# Tuning a Nanobody Against the Response Regulator Rcp1

The target is Rcp1, a response regulator from Cytophagales; proteins of this family act as switches in bacterial signalling. The binder is a nanobody. Every structure and binding effect described here comes from computation, and none has been tested at the bench. Residues are numbered sequentially along each chain.

Target sequence: MADDDADDRFLVKAALEDNRIKNPFVFFEDGENLLNYLFSIKDEPLPALLLLDLNMPKRDGRETLKLLRKDNRWKCIPIIIFSTSNAPEDIYSSYQLGADCYIIKPSNYEGLKQVLMSICKFWLGKDCEMD

Starting nanobody: QVQLQESGGGLVQPGGSLRLSCAASGFTFSFSGHRWYRQAPGEEREFVAFISASGGSTNYADSVKGRFTISRDNGKNTLYLQMNSLKPEDTAVYFCVALDIYGGLSWGQGTQVTVSS

Predicted complex (target, then binder):
């Protein structure tokens, strides 16, 4: 997950723990840190899924998405835009840039837990590890 | 409330074709990503195909690449799976699944596809 908001990263981590989802999650403050991580993993398995916020410093979610889709190493990684924006223009432009899904961040913690469970089951299926 | 209803399954000979449909209601279909899954008897559900909400991004399981085509008609709120060159190993119950922009996850009831000589 790449997101510049420390509160959002904390709440996502807490919600994953409350859902008892055991899948490994790695958090980044921006798209540049995410890309540096992906560049640093040589022969290791790629992430099964990326959650990407749109508005981040240094390298925002739109630029990060463009770069990920241009590179043969990473262009097949599933990418979900995870944003507070419900604007149809943001949704549409994200899909034009190559996002696989767009999900609006819930306004409350119970909604966040539900959304993360749905993402886990939809994208990971049987690989969604729960206690 | 989101509802998904699959149709178009049946019995077909190896090498044949079927077109599955998934009719959707109760949500903004044009903003939802969709997948087809299948489950053979005694096996776990297996990913088959994905299509993004716009239809601009598609992905397929290696076992079906070049034979299956996922598509959508946002005007009819319907998801399609065109299955060509069917093999006995494609025999399964096929499910459509939706994840909407609010994180709502919905499964259809499934449609049986049987490929047998």
């Amino acid at each position: 997950m790449a997101d510049d908001d420390a509160d959002d990263r904390f709440l996502v981590k807490a919600a994953l723990e409350d859902n008892r989802i055991k899948n490994p999650f790695v958090f980044f403050e921006d798209g540049e840190n995410l890309l540096n991580y992906l560049f640093s993993i040589k022969d290791e398995p790629l992430p099964a899924l990326l959650l990407l916020d749109l508005n981040m410093p240094k390298r925002d979610g739109r630029e990060t998405l463009k770069l990920l889709r241009k590179d043969n190493r990473w262009k097949c990684i599933p990418i979900i835009i995870f944003s507070t924006s419900n604007a149809p223009e943001d949704i549409y432009s994200s899909y034009q840039l190559g996002a696989d899904c767009y999900i609006i961040k819930p306004s409350n913690y119970e909604g966040l837990k539900q959304v993360l469970m749905s993402i886990c089951k939809f994208w990971l299926g049987k690989d969604c590890e729960m206690d | 409330q989101v509802q998904l209803q699959e149709s178009g399954g049946g019995l077909v000979q190896p090498g044949g074709s079927l077109r599955l449909s998934c009719a959707a209601s109760g949500f903004t279909f044009s903003f939802s990503g969709h997948r087809w899954y299948r489950q053979a008897p005694g096996e776990e559900r297996e990913f088959v195909a994905f299509i993004s909400a716009s239809g601009g991004s598609t992905n397929y399981a290696d076992s079906v690449k070049g034979r299956f085509t996922i598509s959508r008609d946002n005007g009819k709120n319907t998801l399609y799976l065109q299955m060509n060159s069917l093999k006995p190993e494609d025999t399964a119950v096929y499910f459509c699944v939706a994840l909407d922009i609010y994180g709502g996850l919905s499964w259809g009831q499934g449609t049986q596809v049987t490929v047998s000589s």

In the starting model, much of the contact centres on the target's Phe122, in a helix near the end of the chain. The binder's Arg35 and Phe50 lie against Phe122 and its neighbour Trp123, while Val97, Leu99 and Leu105 of CDR3 add greasy contacts to Phe122. Nearby, Ile101 meets the target's Ile104 on a strand. On another side, CDR1 and CDR2 approach a helix: Phe31 touches Ile91, and Ser52 and Ala53 touch Tyr95. Ser57 hydrogen-bonds to the target's Asp100.

Each mutant below is compared with the parent, the best-ranked design at that point.

## 1. Leu105Tyr

The first edit is Leu105Tyr, late in CDR3. The mutant is a poorer predicted binder, so the parent stays. In the parent, Leu105 rests against the target's Ser118 and Phe122. The model cannot place Tyr105 with any certainty, so its contacts are unknown. One possible reason is that the larger, more polar tyrosine suits this greasy spot less well than leucine.

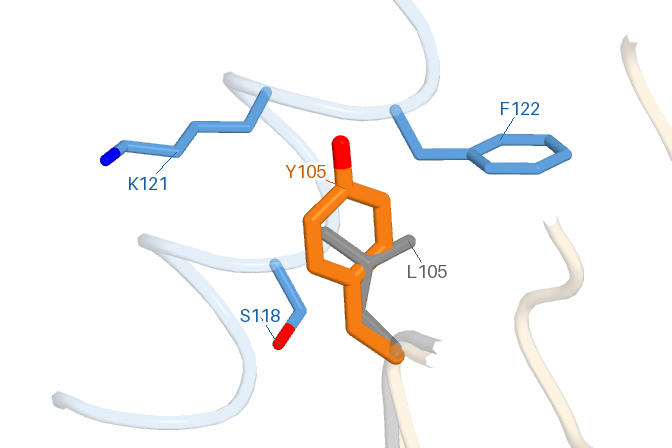
Close-up of Leu105Tyr, with the old side chain in gray, the new one in orange, and the target's Ser118, Lys121 and Phe122 in blue. Each close-up shows one of several predicted models, with close polar atoms joined by dashes; the discussion ignores those that don't recur across predictions.

## 2. Phe31Tyr and Ser52Ala

Two edits come together here: Phe31Tyr in CDR1 and Ser52Ala in CDR2. Predicted affinity is essentially unchanged, and the parent is kept. Tyr31 still lies against the target's Ile91, and its backbone now hydrogen-bonds to Tyr95. Ala52 gives up the contact Ser52 makes with Tyr95 and touches the target's Asp100 instead. The gains and losses may cancel, but the pair cannot show what either edit does alone.

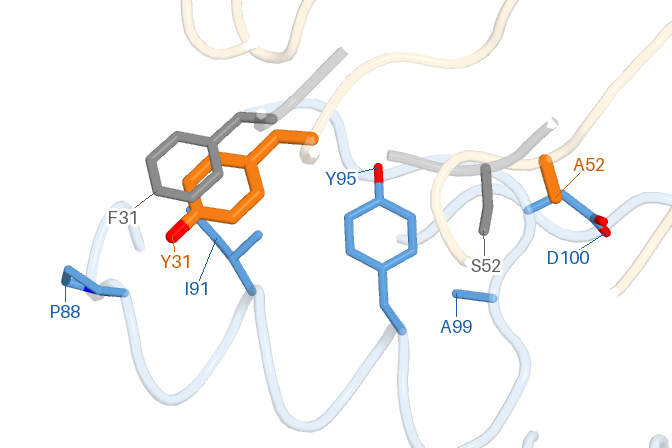
Close-up of Phe31Tyr and Ser52Ala near the target's Pro88, Ile91, Tyr95, Ala99 and Asp100.

## 3. Ser57Arg

This mutant carries Ser57Arg, at the end of CDR2. It ranks higher than the parent and replaces it. Ser57 makes one hydrogen bond to the target's Asp100. Arg57 forms a salt bridge with that same aspartate, hydrogen-bonds to the backbone of Lys75, and lies along Gly98 and Arg69. Its closeness to Arg69, another positive charge, is a likely cost. The pairing of opposite charges with Asp100 probably outweighs it.

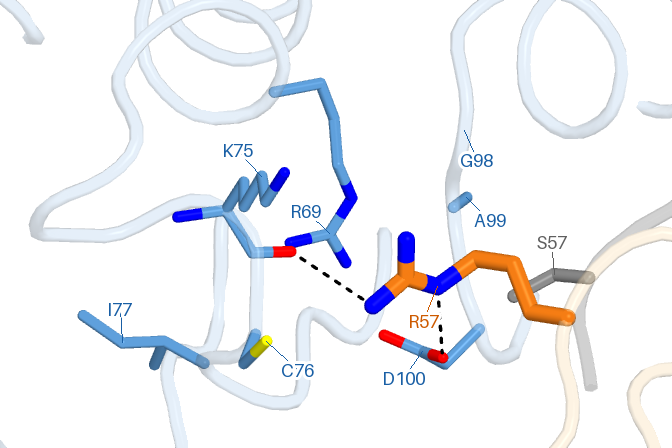
Close-up of Ser57Arg beside the target's Arg69, Lys75, Cys76, Ile77, Gly98, Ala99 and Asp100.

## 4. Leu99Tyr

The edit is Leu99Tyr, in the middle of CDR3. The modelled interface deteriorates, and the Arg57 parent stands. Leu99 sits among the target's Ile103, Ile119 and Phe122. Tyr99 keeps those neighbours, adds Cys101 and Ser118, and hydrogen-bonds to the backbone of Ile119. Elsewhere, though, Tyr37 loses its hydrogen bond to the backbone of Phe122, Phe50 loses Phe122, and Ser52 loses Asp100. The bulkier ring may gain its own contacts at its neighbours' expense.

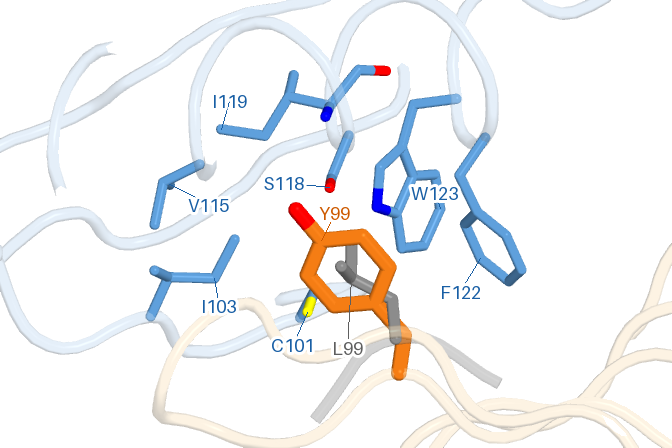
Close-up of Leu99Tyr among the target's Cys101, Ile103, Val115, Ser118, Ile119, Phe122 and Trp123.

## 5. Ala53Pro

Ala53Pro changes a CDR2 residue that faces the target's Tyr95. The mutant ranks level with its parent, which is retained. Pro53 touches Tyr95 just as Ala53 does, while neighbouring Ser52 loses its contact with Asp100. Both side chains are small and nonpolar, which fits the lack of any clear change.

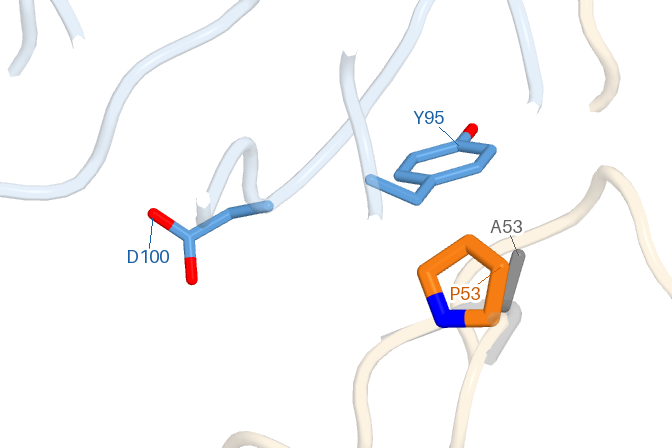
Close-up of Ala53Pro near the target's Tyr95 and Asp100.

## 6. Phe31Ser and Gly33Leu

Two CDR1 edits are made at once: Phe31Ser and Gly33Leu. Together they are predicted to diminish binding, and the parent is unchanged. Phe31 lies against the target's Ile91 and Tyr92; Ser31 loses both, keeping only the backbone hydrogen bond to Tyr95. Gly33 merely grazes Phe122, whereas Leu33 reaches Asp100, Cys101, Phe122 and Trp123. Meanwhile Phe50 loses Phe122 and Arg57 loses Gly98. Losing the aromatic ring at 31 may matter, but the two effects cannot be separated.

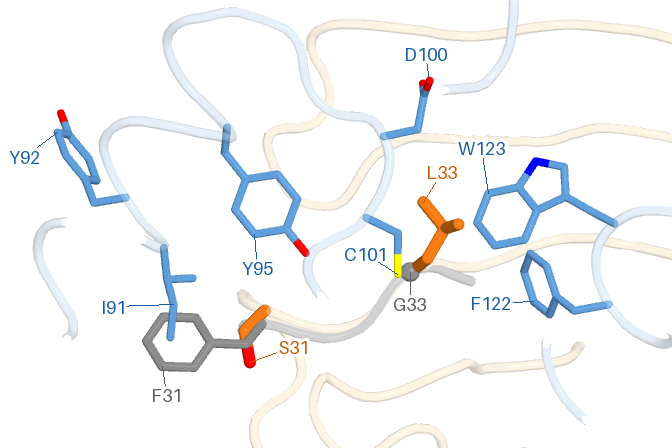
Close-up of Phe31Ser and Gly33Leu near the target's Ile91, Tyr92, Tyr95, Asp100, Cys101, Phe122 and Trp123.

## 7. Arg57Gln

Arg57Gln returns to the end of CDR2, swapping a charged side chain for a neutral polar one. Predicted affinity is lower, so Arg57 remains in the parent. The salt bridge with the target's Asp100 and the hydrogen bond to the backbone of Lys75 both vanish. Gln57 only skims Arg69, Gly98 and Asp100. Without a positive charge, it presumably has less to offer the aspartate.

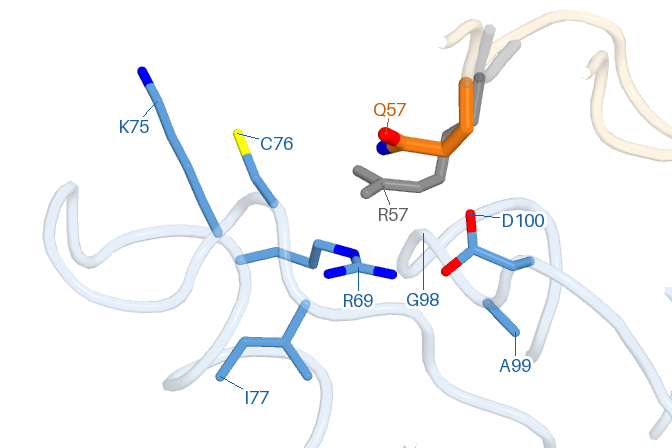
Close-up of Arg57Gln beside the target's Arg69, Lys75, Cys76, Ile77, Gly98, Ala99 and Asp100.

## 8. Arg35Lys

Here the edit is Arg35Lys, in CDR1, one positive side chain for another. The mutant is a better predicted binder and becomes the parent. Lys35 keeps the hydrogen bond to the backbone of the target's Phe122 and the contact with its ring. It gives up Trp123, and nearby Tyr37 loses its own hydrogen bond to Phe122's backbone. These contacts do not explain the gain.

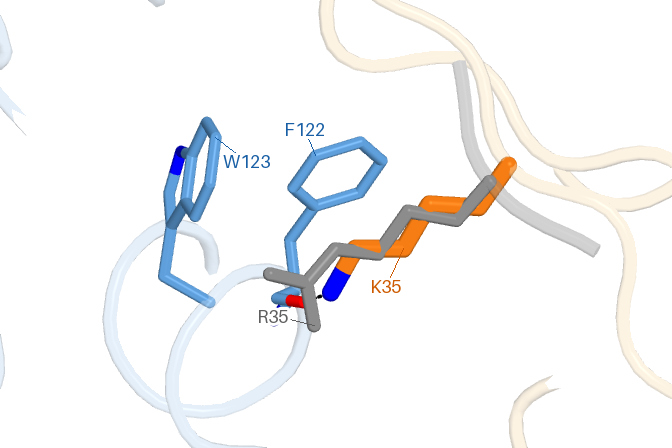
Close-up of Arg35Lys at the target's Phe122 and Trp123.

## 9. Arg57Ile

Arg57Ile puts a greasy, uncharged side chain at the end of CDR2. The mutant ranks far lower, and the parent keeps its arginine. Ile57 touches only the target's Gly98, losing the salt bridge with Asp100 and the hydrogen bond to Lys75's backbone. Leu99 gains Ile119, but Ser52 loses Asp100 and Leu105 loses Ser118. A nonpolar side chain cannot answer the charge of Asp100, which probably accounts for much of the drop.

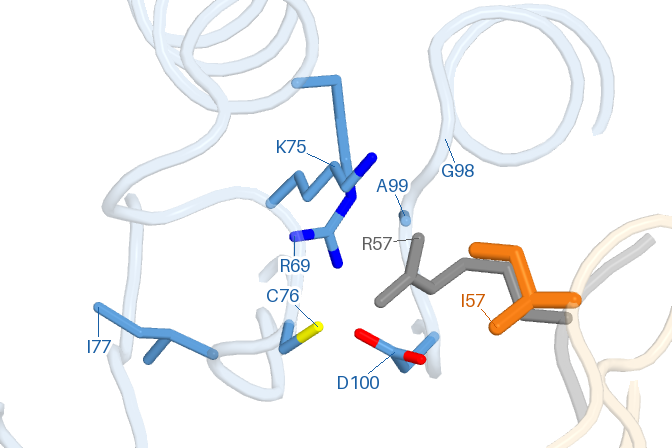
Close-up of Arg57Ile beside the target's Arg69, Lys75, Cys76, Ile77, Gly98, Ala99 and Asp100.

## 10. Arg57His

The same position now receives histidine, through Arg57His. The modelled interface again deteriorates sharply, and the parent stands. His57 makes only glancing contact with the target's Arg69, Lys75, Cys76 and Asp100, without the salt bridge or the hydrogen bond of Arg57. Leu99 gains Ile119, as it does beside Ile57. Histidine is shorter than arginine and often uncharged, so it is likely a weak substitute.

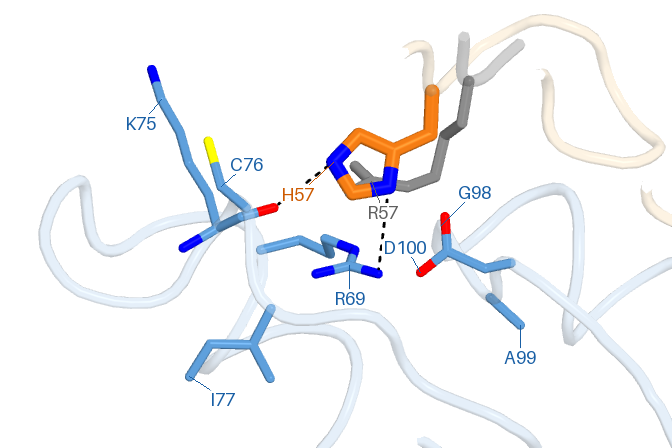
Close-up of Arg57His beside the target's Arg69, Lys75, Cys76, Ile77, Gly98, Ala99 and Asp100.

## 11. Asp100Glu

Asp100Glu alters the binder's own Asp100, in CDR3, not the target residue of the same number. Predicted affinity hardly moves, and the parent is kept. Both side chains do no more than brush the target's Ile103. The edit preserves the negative charge and adds a little length, at a place with little contact to alter.

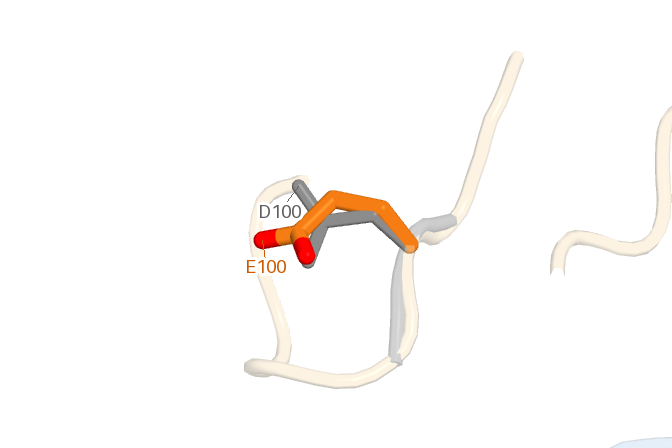
Close-up of the binder's Asp100Glu, with no target residue close enough to be drawn.

## 12. Ser54Trp

The edit Ser54Trp places a large aromatic side chain in CDR2. The mutant and its parent are predicted to bind about equally well, so the parent remains. Ser54 touches the target's Tyr95; Trp54 spreads over Ile91, Tyr92 and Tyr95, and Ser52 also picks up Tyr95. The added contact brings no predicted benefit, and the model does not show why.

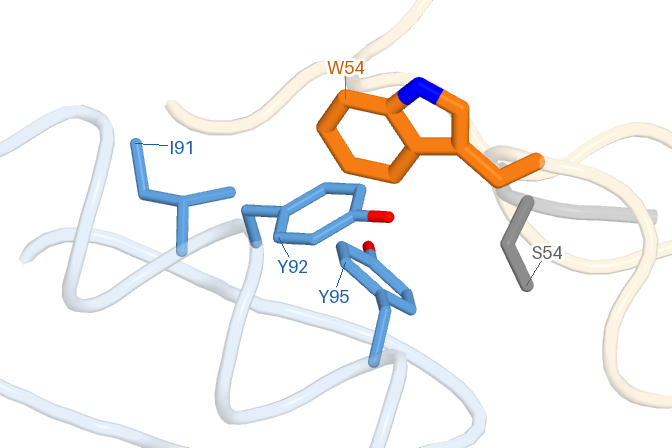
Close-up of Ser54Trp near the target's Ile91, Tyr92 and Tyr95.

## 13. Gly33Ser

Gly33Ser gives a bare CDR1 position a small polar side chain. The edit is predicted to boost binding, and the mutant becomes the parent. Gly33 only grazes the target's Phe122. Ser33 hydrogen-bonds to Tyr95 and to the backbone of Asp100. Around it, Ser52 gains Tyr95, Leu99 gains Cys101, and Ile101 gains Ile91. The new hydrogen bonds offer a plausible reason for the improvement.

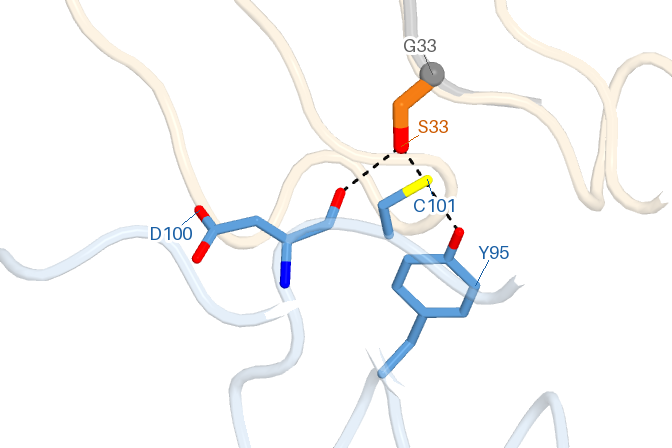
Close-up of Gly33Ser near the target's Tyr95, Asp100 and Cys101.

## 14. Ser54Asn and Ile101Ala

This mutant combines Ser54Asn in CDR2 with Ile101Ala in CDR3. It ranks higher and takes over as the parent. Ser54 just brushes the target's Tyr95 and Gln96, whereas Asn54 lies against Tyr95 and hydrogen-bonds to its backbone. Ile101 touches the target's Ile91, Tyr102 and Ile104; Ala101 loses those contacts but keeps the backbone-to-backbone hydrogen bond with Ile104. Asn54's hydrogen bond may help, yet the credit cannot be divided between the edits.

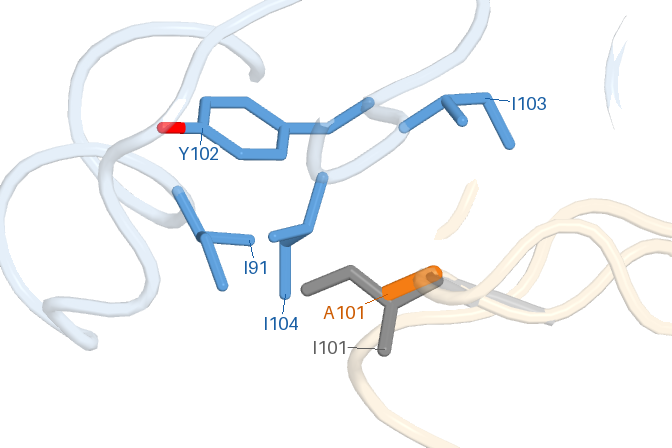
Close-up of Ile101Ala near the target's Ile91, Tyr102, Ile103 and Ile104.

## 15. Ser52Met

Ser52Met puts a long, nonpolar side chain in CDR2. The mutant is a much poorer predicted binder, and the parent holds. Ser52 touches the target's Tyr95 and Asp100; Met52 keeps Tyr95 but trades Asp100 for Gly98. Ser33 loses its hydrogen bond to Tyr95, and Arg57 loses Arg69 and Gly98. Phe31 gains a backbone hydrogen bond to Tyr95 and Ser33 touches Phe122. Methionine's bulk probably disturbs its neighbours.

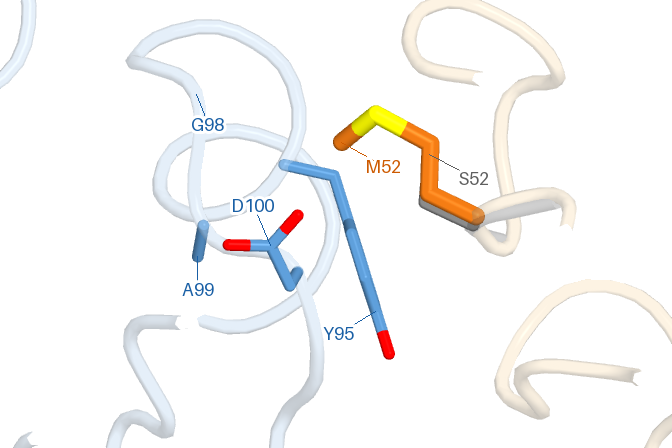
Close-up of Ser52Met near the target's Tyr95, Gly98, Ala99 and Asp100.

## The final design

The best-ranked design is the parent from mutant 14, carrying Ser33, Lys35, Asn54, Arg57 and Ala101. Its predicted affinity is far higher than that of the starting nanobody.

Final nanobody: QVQLQESGGGLVQPGGSLRLSCAASGFTFSFSSHKWYRQAPGEEREFVAFISANGGRTNYADSVKGRFTISRDNGKNTLYLQMNSLKPEDTAVYFCVALDAYGGLSWGQGTQVTVSS

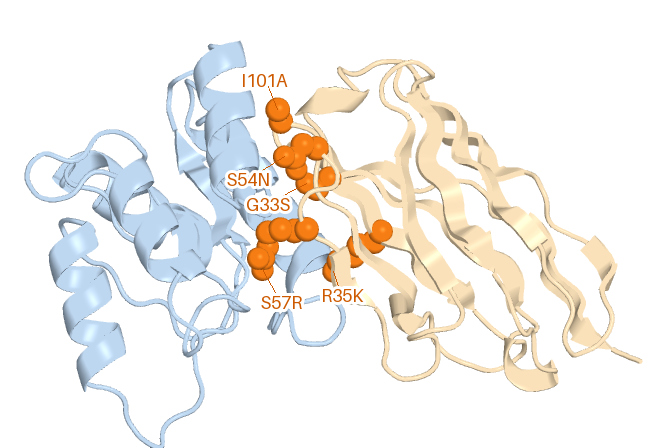
The whole final complex, with the target in pale blue, the binder in pale orange, and side chains that differ from the start as orange spheres.

## What this target wants from a binder

The predictions favor a long, positively charged side chain at binder position 57, facing the target's Asp100. Arginine outranks serine, glutamine, isoleucine and histidine there, each in a direct comparison. At 35, lysine is preferred to arginine, for reasons the contacts leave open.

Around the target's Tyr95, small polar side chains do well. Serine at 33 is favored over glycine, while leucine there was tried only alongside the loss of Phe31. At 52, methionine is best avoided; alanine looks tolerable, though it was tested only with Tyr31. Asparagine at 54 is promising but arrived with Ala101, so neither has proven its worth alone. Tryptophan at 54 adds contact without predicted gain.

Facing Phe122, the predictions favor leucine over tyrosine at both 99 and 105. An aromatic residue at 31 seems sensible against Ile91 and Tyr92, although both tests there included a second edit. The broader lesson is that more contact is not always better: a new side chain also has to leave its neighbours' contacts intact.